Client: The target is a carboxymuconolactone decarboxylase-like domain-containing protein from Lentisphaerota.

Target sequence: MKNKTAKSCVATSDVIELVAIGASIASNCEPCFKYHFTQARKLGVSNEDIAKAVATAEMVKNAPDREIKKLARKYLGDVKVEKIVMTPCCFSSKSSGCCK

Starting minibinder: MEEIIIEFGKEMGNPQAEKLAKEVAKAVKGENNPYVVLAAVGALAVVLIRRGLPKEQQKKAQKAAEKAIKKAAKKMES

Computed backbone of the complex, before any changes:
């Protein structure tokens, strides 16, 4: 039997765990995420709901990154970087199979 | 549900925080999952605090996060 008050106080543990999951994603705290994910699962929060929460937290975390990228593009103009493929022959400068 | 995030940004009283909160609110527009809103609030609080807010504004962020959490929890229970 749960002895919690029905008032606006945040008494439900799933609320706390979902907030903490969002915070752990934004702070890159792996131990925090592992702990709060486990707690949310114990409380019956589905993997689907947690996945949606994580995706949202990642979007929020990346918002400052998006803003600075807009500034960089504004200052640099239409410089295209199609993709930076990190396939240097990182094992050796002459070795074949570039990371294959 | 997005109005909770917008109000969180307004509580900060910081124009950059309001702009960020509005962008997040627009991104989650139409989402009915309160867990998504809760995670967004938690992430927003961290992002704003990590920008090096003065101690006074860190307390504002904490209070604003508590209000947003209470509103989201109310929608989950009702």
């Amino acid at each position: 039997m749960k002895n919690k008050t029905a008032k606006s106080c945040v008494a439900t543990s799933d609320v706390i765990e979902l907030v903490a999951i969002g915070a752990s994603i934004a702070s890159n705290c792996e131990p925090c995420f592992k702990y709060h994910f486990t707690q949310a699962r114990k409380l019956g929060v589905s993997n689907e709901d947690i996945a949606k929460a994580v995706a949202t937290a990642e979007m929020v975390k990346n918002a400052p990154d998006r803003e600075i990228k807009k500034l960089a593009r504004k200052y640099l103009g239409d410089v295209k970087v199609e993709k930076i493929v990190m396939t240097p022959c990182c094992f050796s400068s002459k070795s074949s199979g570039c990371c294959k | 549900m997005e109005e909770i995030i917008i109000e969180f940004g307004k509580e900060m009283g910081n124009p950059q925080a309001e702009k960020l909160a509005k962008e997040v609110a627009k991104a989650v527009k139409g989402e009915n999952n309160p867990y998504v809103v809760l995670a967004a609030v938690g992430a927003l609080a961290v992002v704003l605090i990590r920008r090096g807010l003065p101690k006074e504004q860190q307390k504002k962020a904490q209070k604003a996060a508590e209000k947003a959490i209470k509103k989201a929890a109310k929608k989950m229970e009702s």

Consultant: Every structure and change in binding discussed here is a computational prediction, with no measurement behind it.

Client: The first round changes the binder's alanine 27 to glutamate and arginine 51 to glutamine. Ala27 rests against target Met59, and Arg51 grazes target Pro64. What happens?

Consultant: Predicted binding is stronger, so this becomes the incumbent, the design that further substitutions build on. Both positions keep their contacts, while binder Leu20 gains target Pro64. That packing may help, but neither substitution can be credited alone.

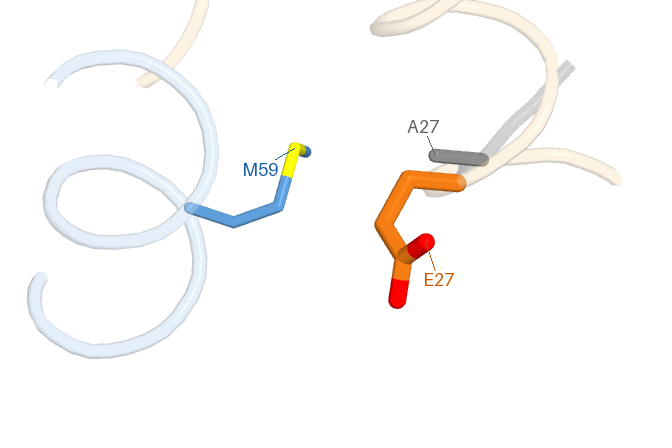
Alanine 27 to glutamate beside target Met59, with the old side chain gray, the new one orange and the target blue. In every panel, a dashed line is a polar contact in that particular model; the description keeps to bonds found in a majority of the models.

Client: What about leucine 20 to phenylalanine and alanine 72 to valine? Leu20 lies on target Ala63 and Pro64; Ala72 has no stable target contact.

Consultant: The pair is expected to enhance affinity and is carried forward. Phe20 keeps both partners and adds target Glu67. Binder Lys19 now packs against Glu67 too, binder Glu23 forms a salt bridge with target Arg66, and binder Val47 reaches target Lys61. The broad ring plausibly covers this patch better.

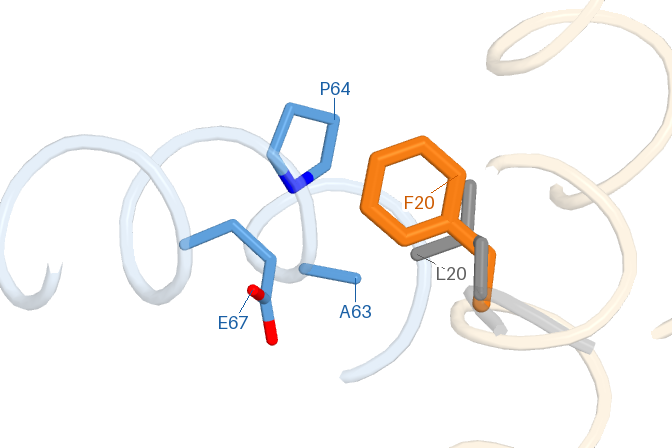
Leucine 20 to phenylalanine, with target Ala63, Pro64 and Glu67.

Client: And asparagine 33 to lysine with glutamate 77 to phenylalanine? Asn33, in a loop, hydrogen-bonds to target Asp49; Glu77 has no lasting partner.

Consultant: Predicted binding is far weaker, and no reliable pose emerges. Lysine complements aspartate's charge, but may be too long to replace that hydrogen bond. Phe77 could also contribute.

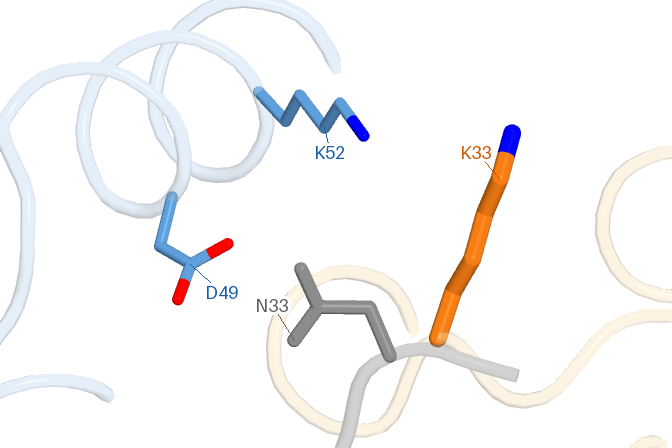
Asparagine 33 to lysine, overlaid on the earlier pose near target Asp49 and Lys52.

Client: Next come tyrosine 35 to tryptophan and valine 47 to alanine, in helix 3. Tyr35 hydrogen-bonds to target Asp14 and nestles against it, Leu18, Val45 and Asp49. Val47 meets target Val60, Lys61 and Pro64.

Consultant: These are expected to reduce affinity greatly. Trp35 retains the packing without the hydrogen bond, and Ala47 merely brushes target Ala26. Both the missing hydroxyl and the lost nonpolar bulk may matter.

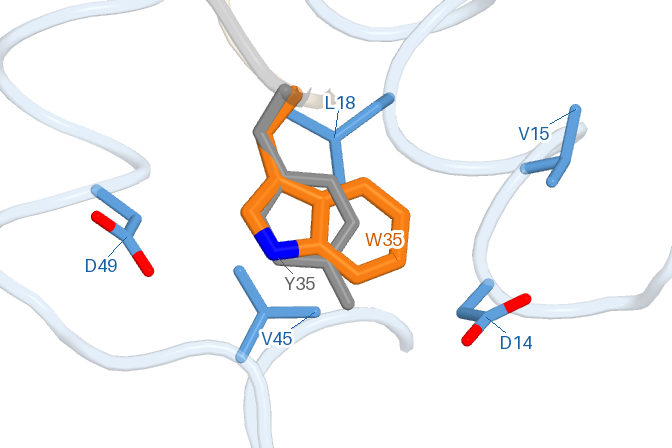
Tyrosine 35 to tryptophan, with target Asp14, Leu18, Val45 and Asp49.

Client: How about glutamate 27 to methionine, leucine 38 to valine and valine 47 to tryptophan? On the target, Glu27 touches Met59; Leu38 covers Val15, Leu18 and Val19; and Val47 meets Val60, Lys61 and Pro64.

Consultant: Predicted binding is weaker. Met27 adds target Val60 and Val38 keeps its partners, but Trp47 retains only Pro64. The salt bridge to target Arg66 and the packing against target Glu67 disappear, suggesting that the bulky tryptophan shifts helix 2.

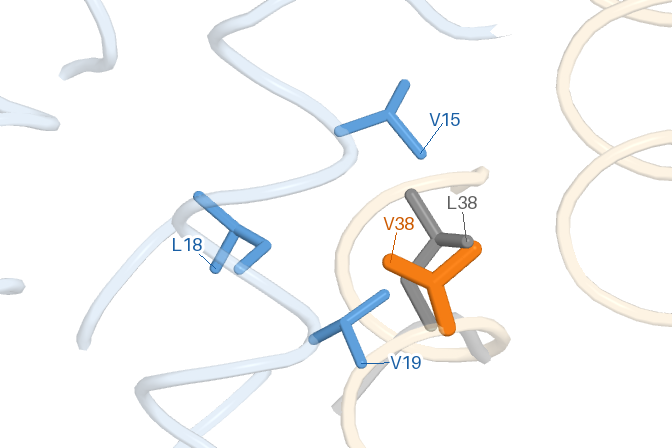
Leucine 38 to valine, with target Val15, Leu18 and Val19.

Client: Consider valine 36 to glutamate, glycine 42 to tyrosine and alanine 43 to phenylalanine. Val36 contacts target Lys52 and Thr56; Gly42 skims target Val19, Gly22 and Ala23; Ala43 fits against target Gly22, Ala57 and Val60.

Consultant: Expected affinity falls sharply, with no dependable pose. Helix 3 lies close to the target here, probably too close to accommodate two aromatic rings.

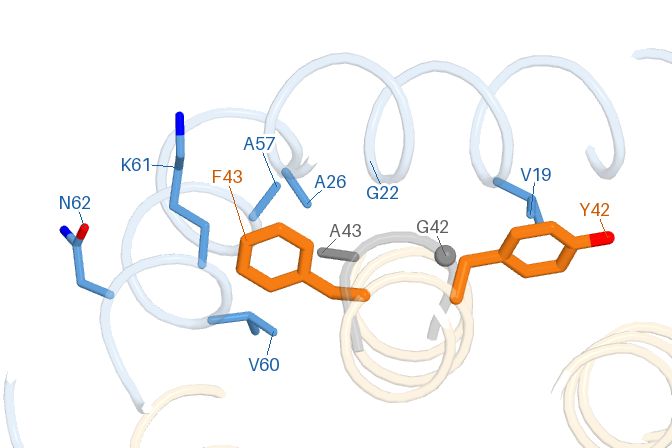
Alanine 43 to phenylalanine and glycine 42 to tyrosine, overlaid on the earlier pose near target Val19, Gly22, Ala57 and Val60.

Client: What of tyrosine 35 to glutamine and glycine 42 to isoleucine? Tyr35 bonds to target Asp14, and Gly42 lies just off target Gly22.

Consultant: Predicted binding is much weaker, and the binder's placement is uncertain. Glutamine lacks the ring's packing surface, while branched isoleucine may push the helices apart.

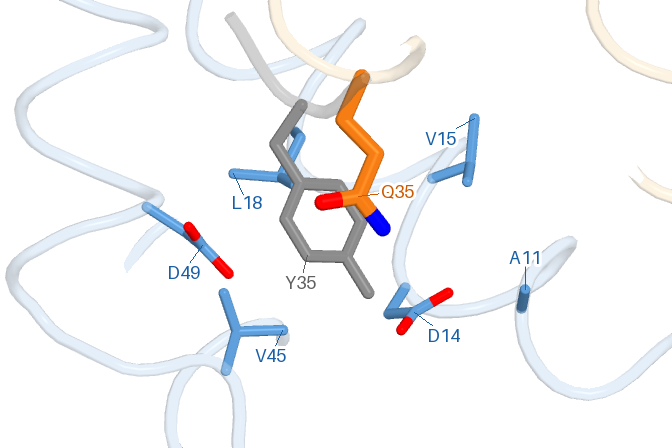
Tyrosine 35 to glutamine, with target Asp14, Leu18, Val45 and Asp49.

Client: And glutamate 27 to tyrosine with valine 36 to arginine? Glu27 sits on target Met59, Val36 on target Lys52 and Thr56.

Consultant: Predicted binding is about the same, so the incumbent stays. The old contacts persist, Tyr27 adds packing against Thr56, and Arg36 hydrogen-bonds to it. Extra contacts need not bring a net gain.

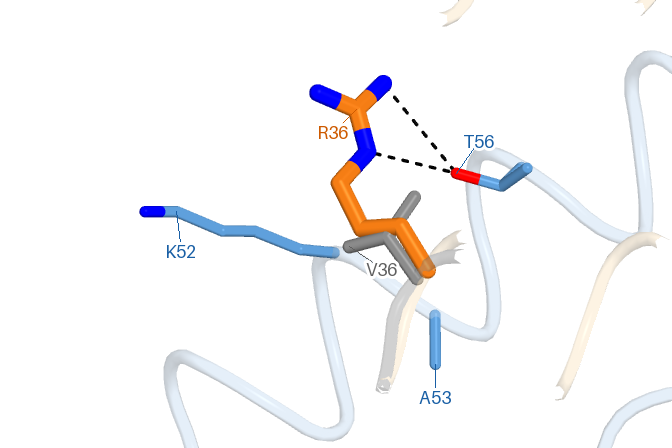
Valine 36 to arginine, with target Lys52, Ala53 and Thr56.

Client: This round has valine 41 to isoleucine, leucine 48 to alanine and glutamate 77 to methionine. None of the old residues steadily touches the target.

Consultant: Together they are expected to enhance affinity, and all three enter the incumbent. The new residues also lack stable target contacts, and binder Val47 loses target Lys61, so the contacts do not explain the gain.

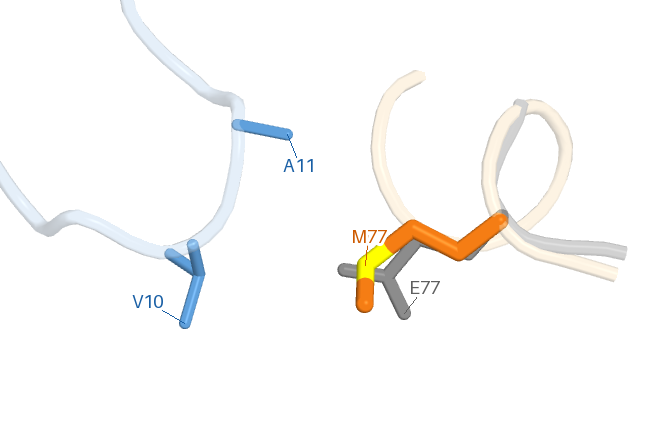
Glutamate 77 to methionine, with target Val10 and Ala11.

Client: What about lysine 19 to glutamate, valine 24 to alanine and arginine 50 to valine? Lys19 forms a salt bridge with target Glu67, Val24 touches target Val60, and Arg50 hydrogen-bonds to the backbone of target Ala26 and Ser27.

Consultant: Predicted binding is weaker. Glu19 and Val50 disengage, and Ala24 only grazes target Met59 and Val60. Binder Gln51 gains target Pro64, apparently too little to offset the lost charge pair, hydrogen bonds and packing.

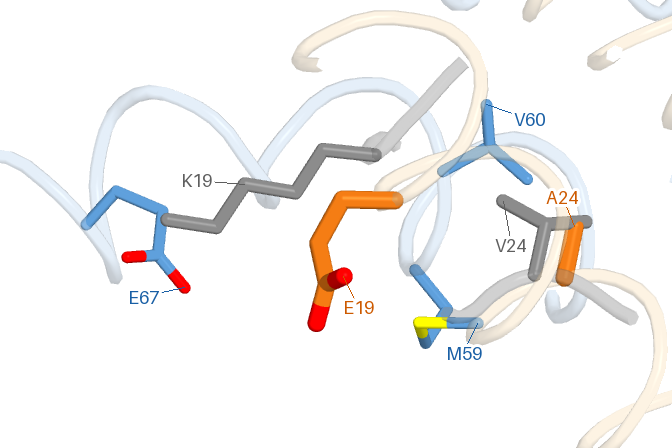
Valine 24 to alanine and lysine 19 to glutamate, with target Met59, Val60 and Glu67.

Client: Then glutamate 23 to leucine and leucine 44 to methionine? Glu23 pairs with target Arg66 but sits near the like-charged target Glu67; Leu44 touches target Val60.

Consultant: Expected affinity is essentially unchanged, and the incumbent stands. Leu23 packs against Glu67 and Met44 keeps Val60. Relieving repulsion may balance losing the salt bridge, though nearby packing also shifts.

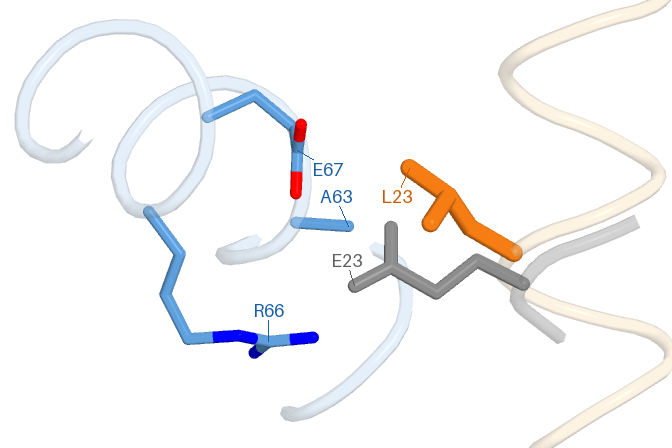
Glutamate 23 to leucine, with target Ala63, Arg66 and Glu67.

Client: How do alanine 45 to glycine and alanine 65 to valine fare? Neither alanine has a consistent target contact.

Consultant: They are expected to reduce affinity. Neither replacement engages the target, so contacts offer no explanation. Glycine and valine both favor helices less than alanine does, and might destabilize helices 3 and 4.

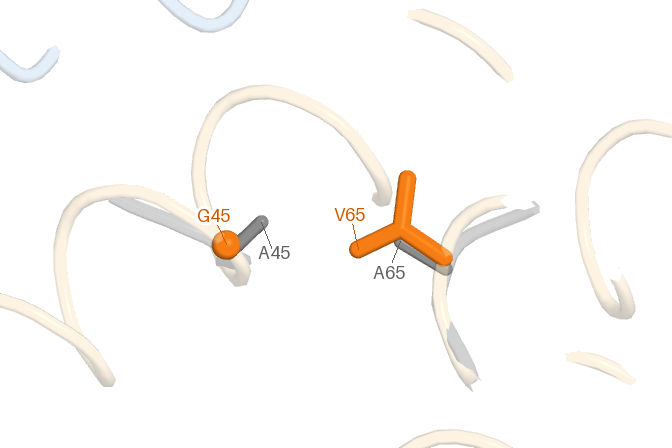
Alanine 45 to glycine and alanine 65 to valine, with no target residue near enough to draw.

Client: Next are leucine 38 to tryptophan, alanine 43 to asparagine and valine 46 to methionine. Leu38 covers the patch around target Leu18, Ala43 abuts target Gly22, and Val46 meets target Ala23, Ala26 and Ser27.

Consultant: Predicted binding is far weaker, without a trustworthy pose. All three side chains grow, probably overcrowding a snug, largely nonpolar interface.

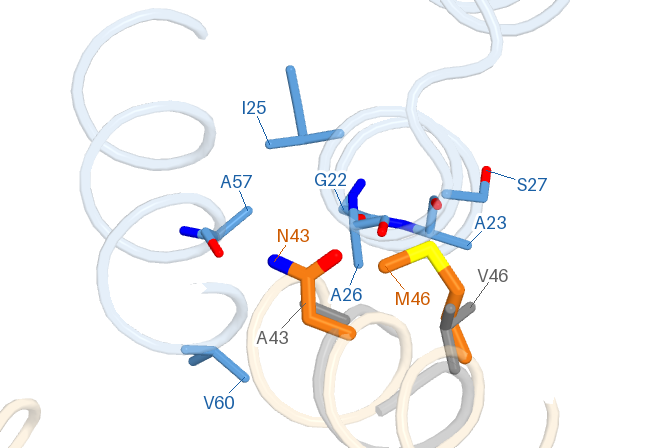
Alanine 43 to asparagine and valine 46 to methionine, overlaid on the earlier pose near target Gly22, Ala23, Ala26 and Val60.

Client: And tyrosine 35 to leucine with arginine 50 to threonine? The old residues hydrogen-bond to target Asp14 and the target backbone, respectively.

Consultant: This pair is expected to reduce affinity. Leu35 holds only target Leu18 and Val45, and Thr50 loses steady contact. The likely cost is the missing hydrogen bonds at both ends of helix 3.

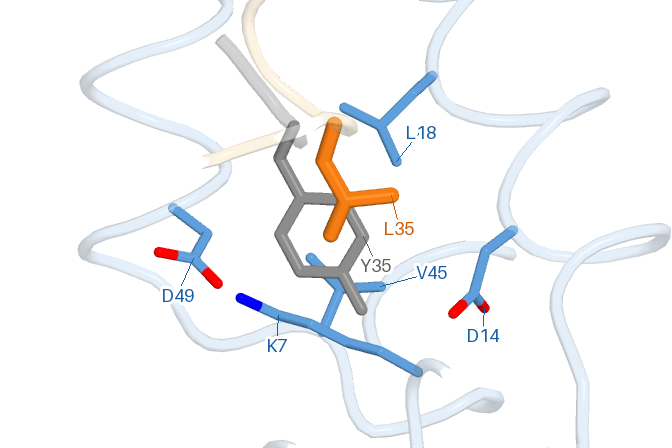
Tyrosine 35 to leucine, with target Asp14, Leu18, Val45 and Asp49.

Client: What of glutamate 27 to alanine and alanine 39 to glutamate? Glu27 touches target Met59, and Ala39 touches target Ala53.

Consultant: Predicted binding is much weaker, with no convincing pose. The starting design accommodates Ala27, so suspicion falls on Glu39, which would bury a charge in a cramped nonpolar spot.

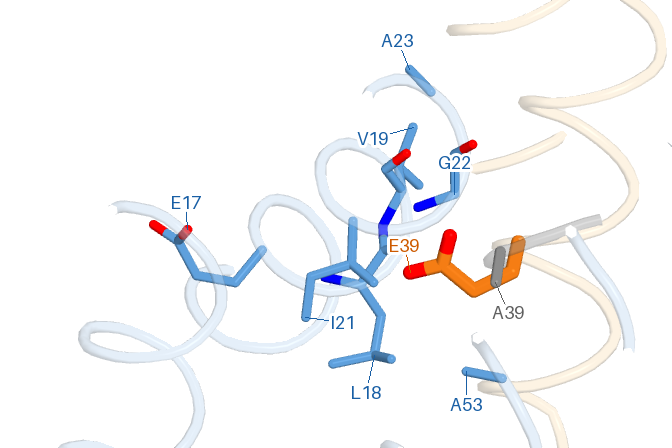
Alanine 39 to glutamate, overlaid on the earlier pose near target Leu18, Ile21, Gly22 and Ala53.

Client: How about glycine 42 to tyrosine and arginine 50 to serine? Gly42 skims target Val19, Gly22 and Ala23, while Arg50 bonds to target Ala26 and Ser27.

Consultant: Expected affinity drops steeply, and the pose is unresolved. Other rounds replacing Arg50 retain a pose, whereas those enlarging Gly42 do not, which points to crowding at position 42.

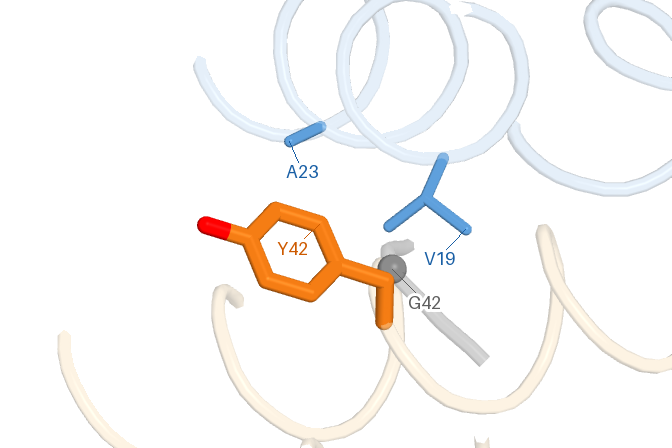
Glycine 42 to tyrosine, with target Val19 and Ala23.

Client: Consider phenylalanine 20 to leucine, valine 47 to alanine and arginine 50 to serine. Phe20 spans target Ala63, Pro64 and Glu67; Val47 meets target Val60 and Pro64; Arg50 holds the target backbone.

Consultant: Predicted binding is weaker. Leu20 keeps only Pro64, Ala47 hardly reaches Val60, Ser50 disengages, and the salt bridge to target Arg66 goes. The smaller side chains probably leave too much surface uncovered.

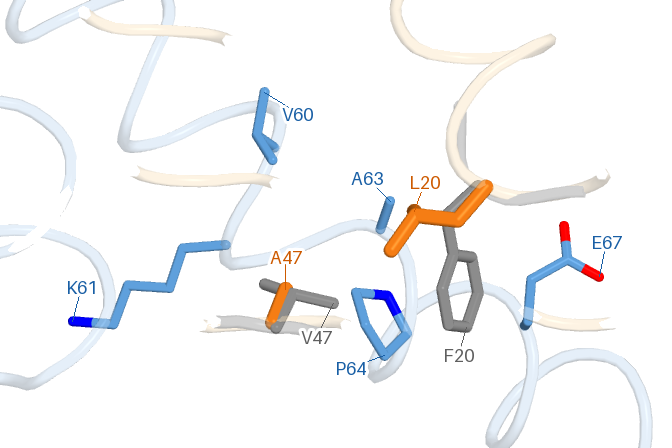
Phenylalanine 20 to leucine and valine 47 to alanine, with target Val60, Ala63, Pro64 and Glu67.

Client: And glutamate 27 to aspartate with leucine 38 to isoleucine? Glu27 rests on target Met59, Leu38 on target Val15, Leu18 and Val19.

Consultant: They are expected to reduce affinity. Both keep the same partners, so the contacts leave this unexplained; side-chain reach or branching may matter.

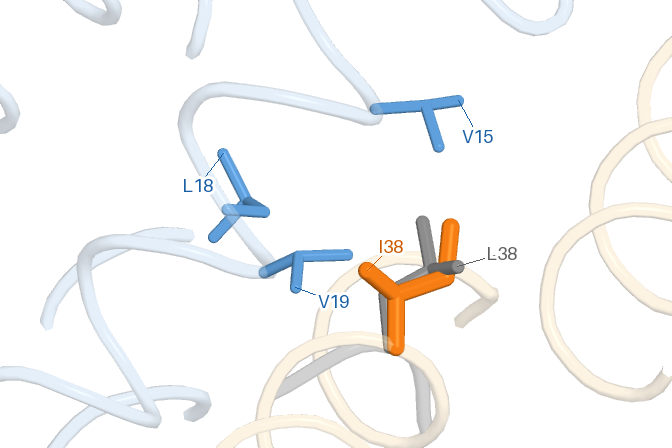
Leucine 38 to isoleucine, with target Val15, Leu18 and Val19.

Client: What about glutamate 27 to aspartate with tyrosine 35 to aspartate? Glu27 touches target Met59, and Tyr35 sits among target Asp14, Leu18, Val45 and Asp49.

Consultant: Predicted binding is far weaker. Asp27 keeps Met59 and gains a salt bridge with target Arg66, but Asp35 loses Asp14 and Val45 and puts negative charge beside Asp49. Repulsion and the missing ring are the likely causes.

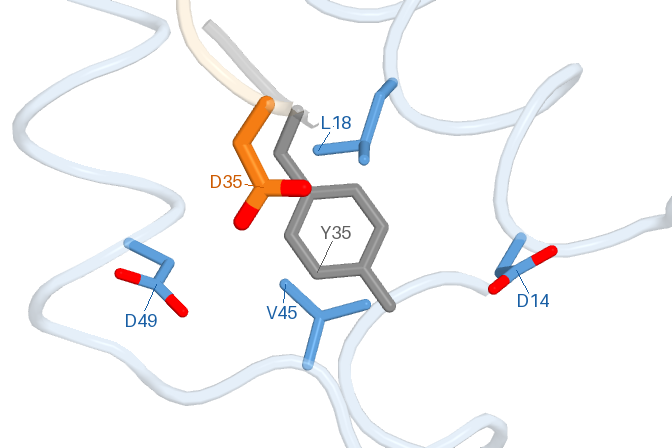
Tyrosine 35 to aspartate, with target Asp14, Leu18, Val45 and Asp49.

Client: Which design is best overall?

Consultant: It is the incumbent from round nine: MEEIIIEFGKEMGNPQAEKFAKEVAKEVKGENNPYVVLAAIGALAVVAIRQGLPKEQQKKAQKAAEKAIKKVAKKMMS

It carries Phe20, Glu27, Ile41, Ala48, Gln51, Val72 and Met77, and its predicted binding is far stronger than the starting design's, with a confidently modelled interface.

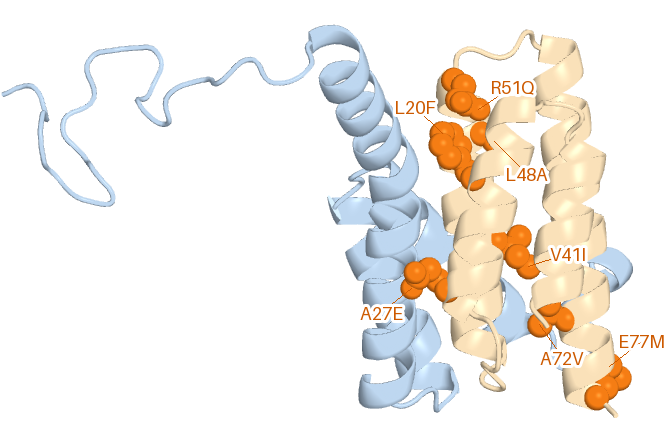
The final complex, with the target pale blue, the binder pale orange and side chains differing from the start as orange spheres.

Client: So what does this target want from a binder?

Consultant: The predictions favor a closely fitting helix 3, with small residues at binder positions 39, 42 and 43, flanked by nonpolar Leu38, Val46 and Val47. At its ends, they favor Tyr35 for packing and a hydrogen bond to target Asp14, and Arg50 for reaching the target backbone. Binder Asn33 adds a hydrogen bond to target Asp49. On helix 2, they favor aromatic Phe20 over target Pro64 and positive Lys19 beside target Glu67. Binder positions 23, 36 and 44 appear more tolerant.

Since substitutions come in groups, these individual preferences are inferences. The predictions argue against bulk or charge where the helices pack closest, an acid at binder position 35, shortening Val47 or Arg50, and probably weakening the binder's own helices.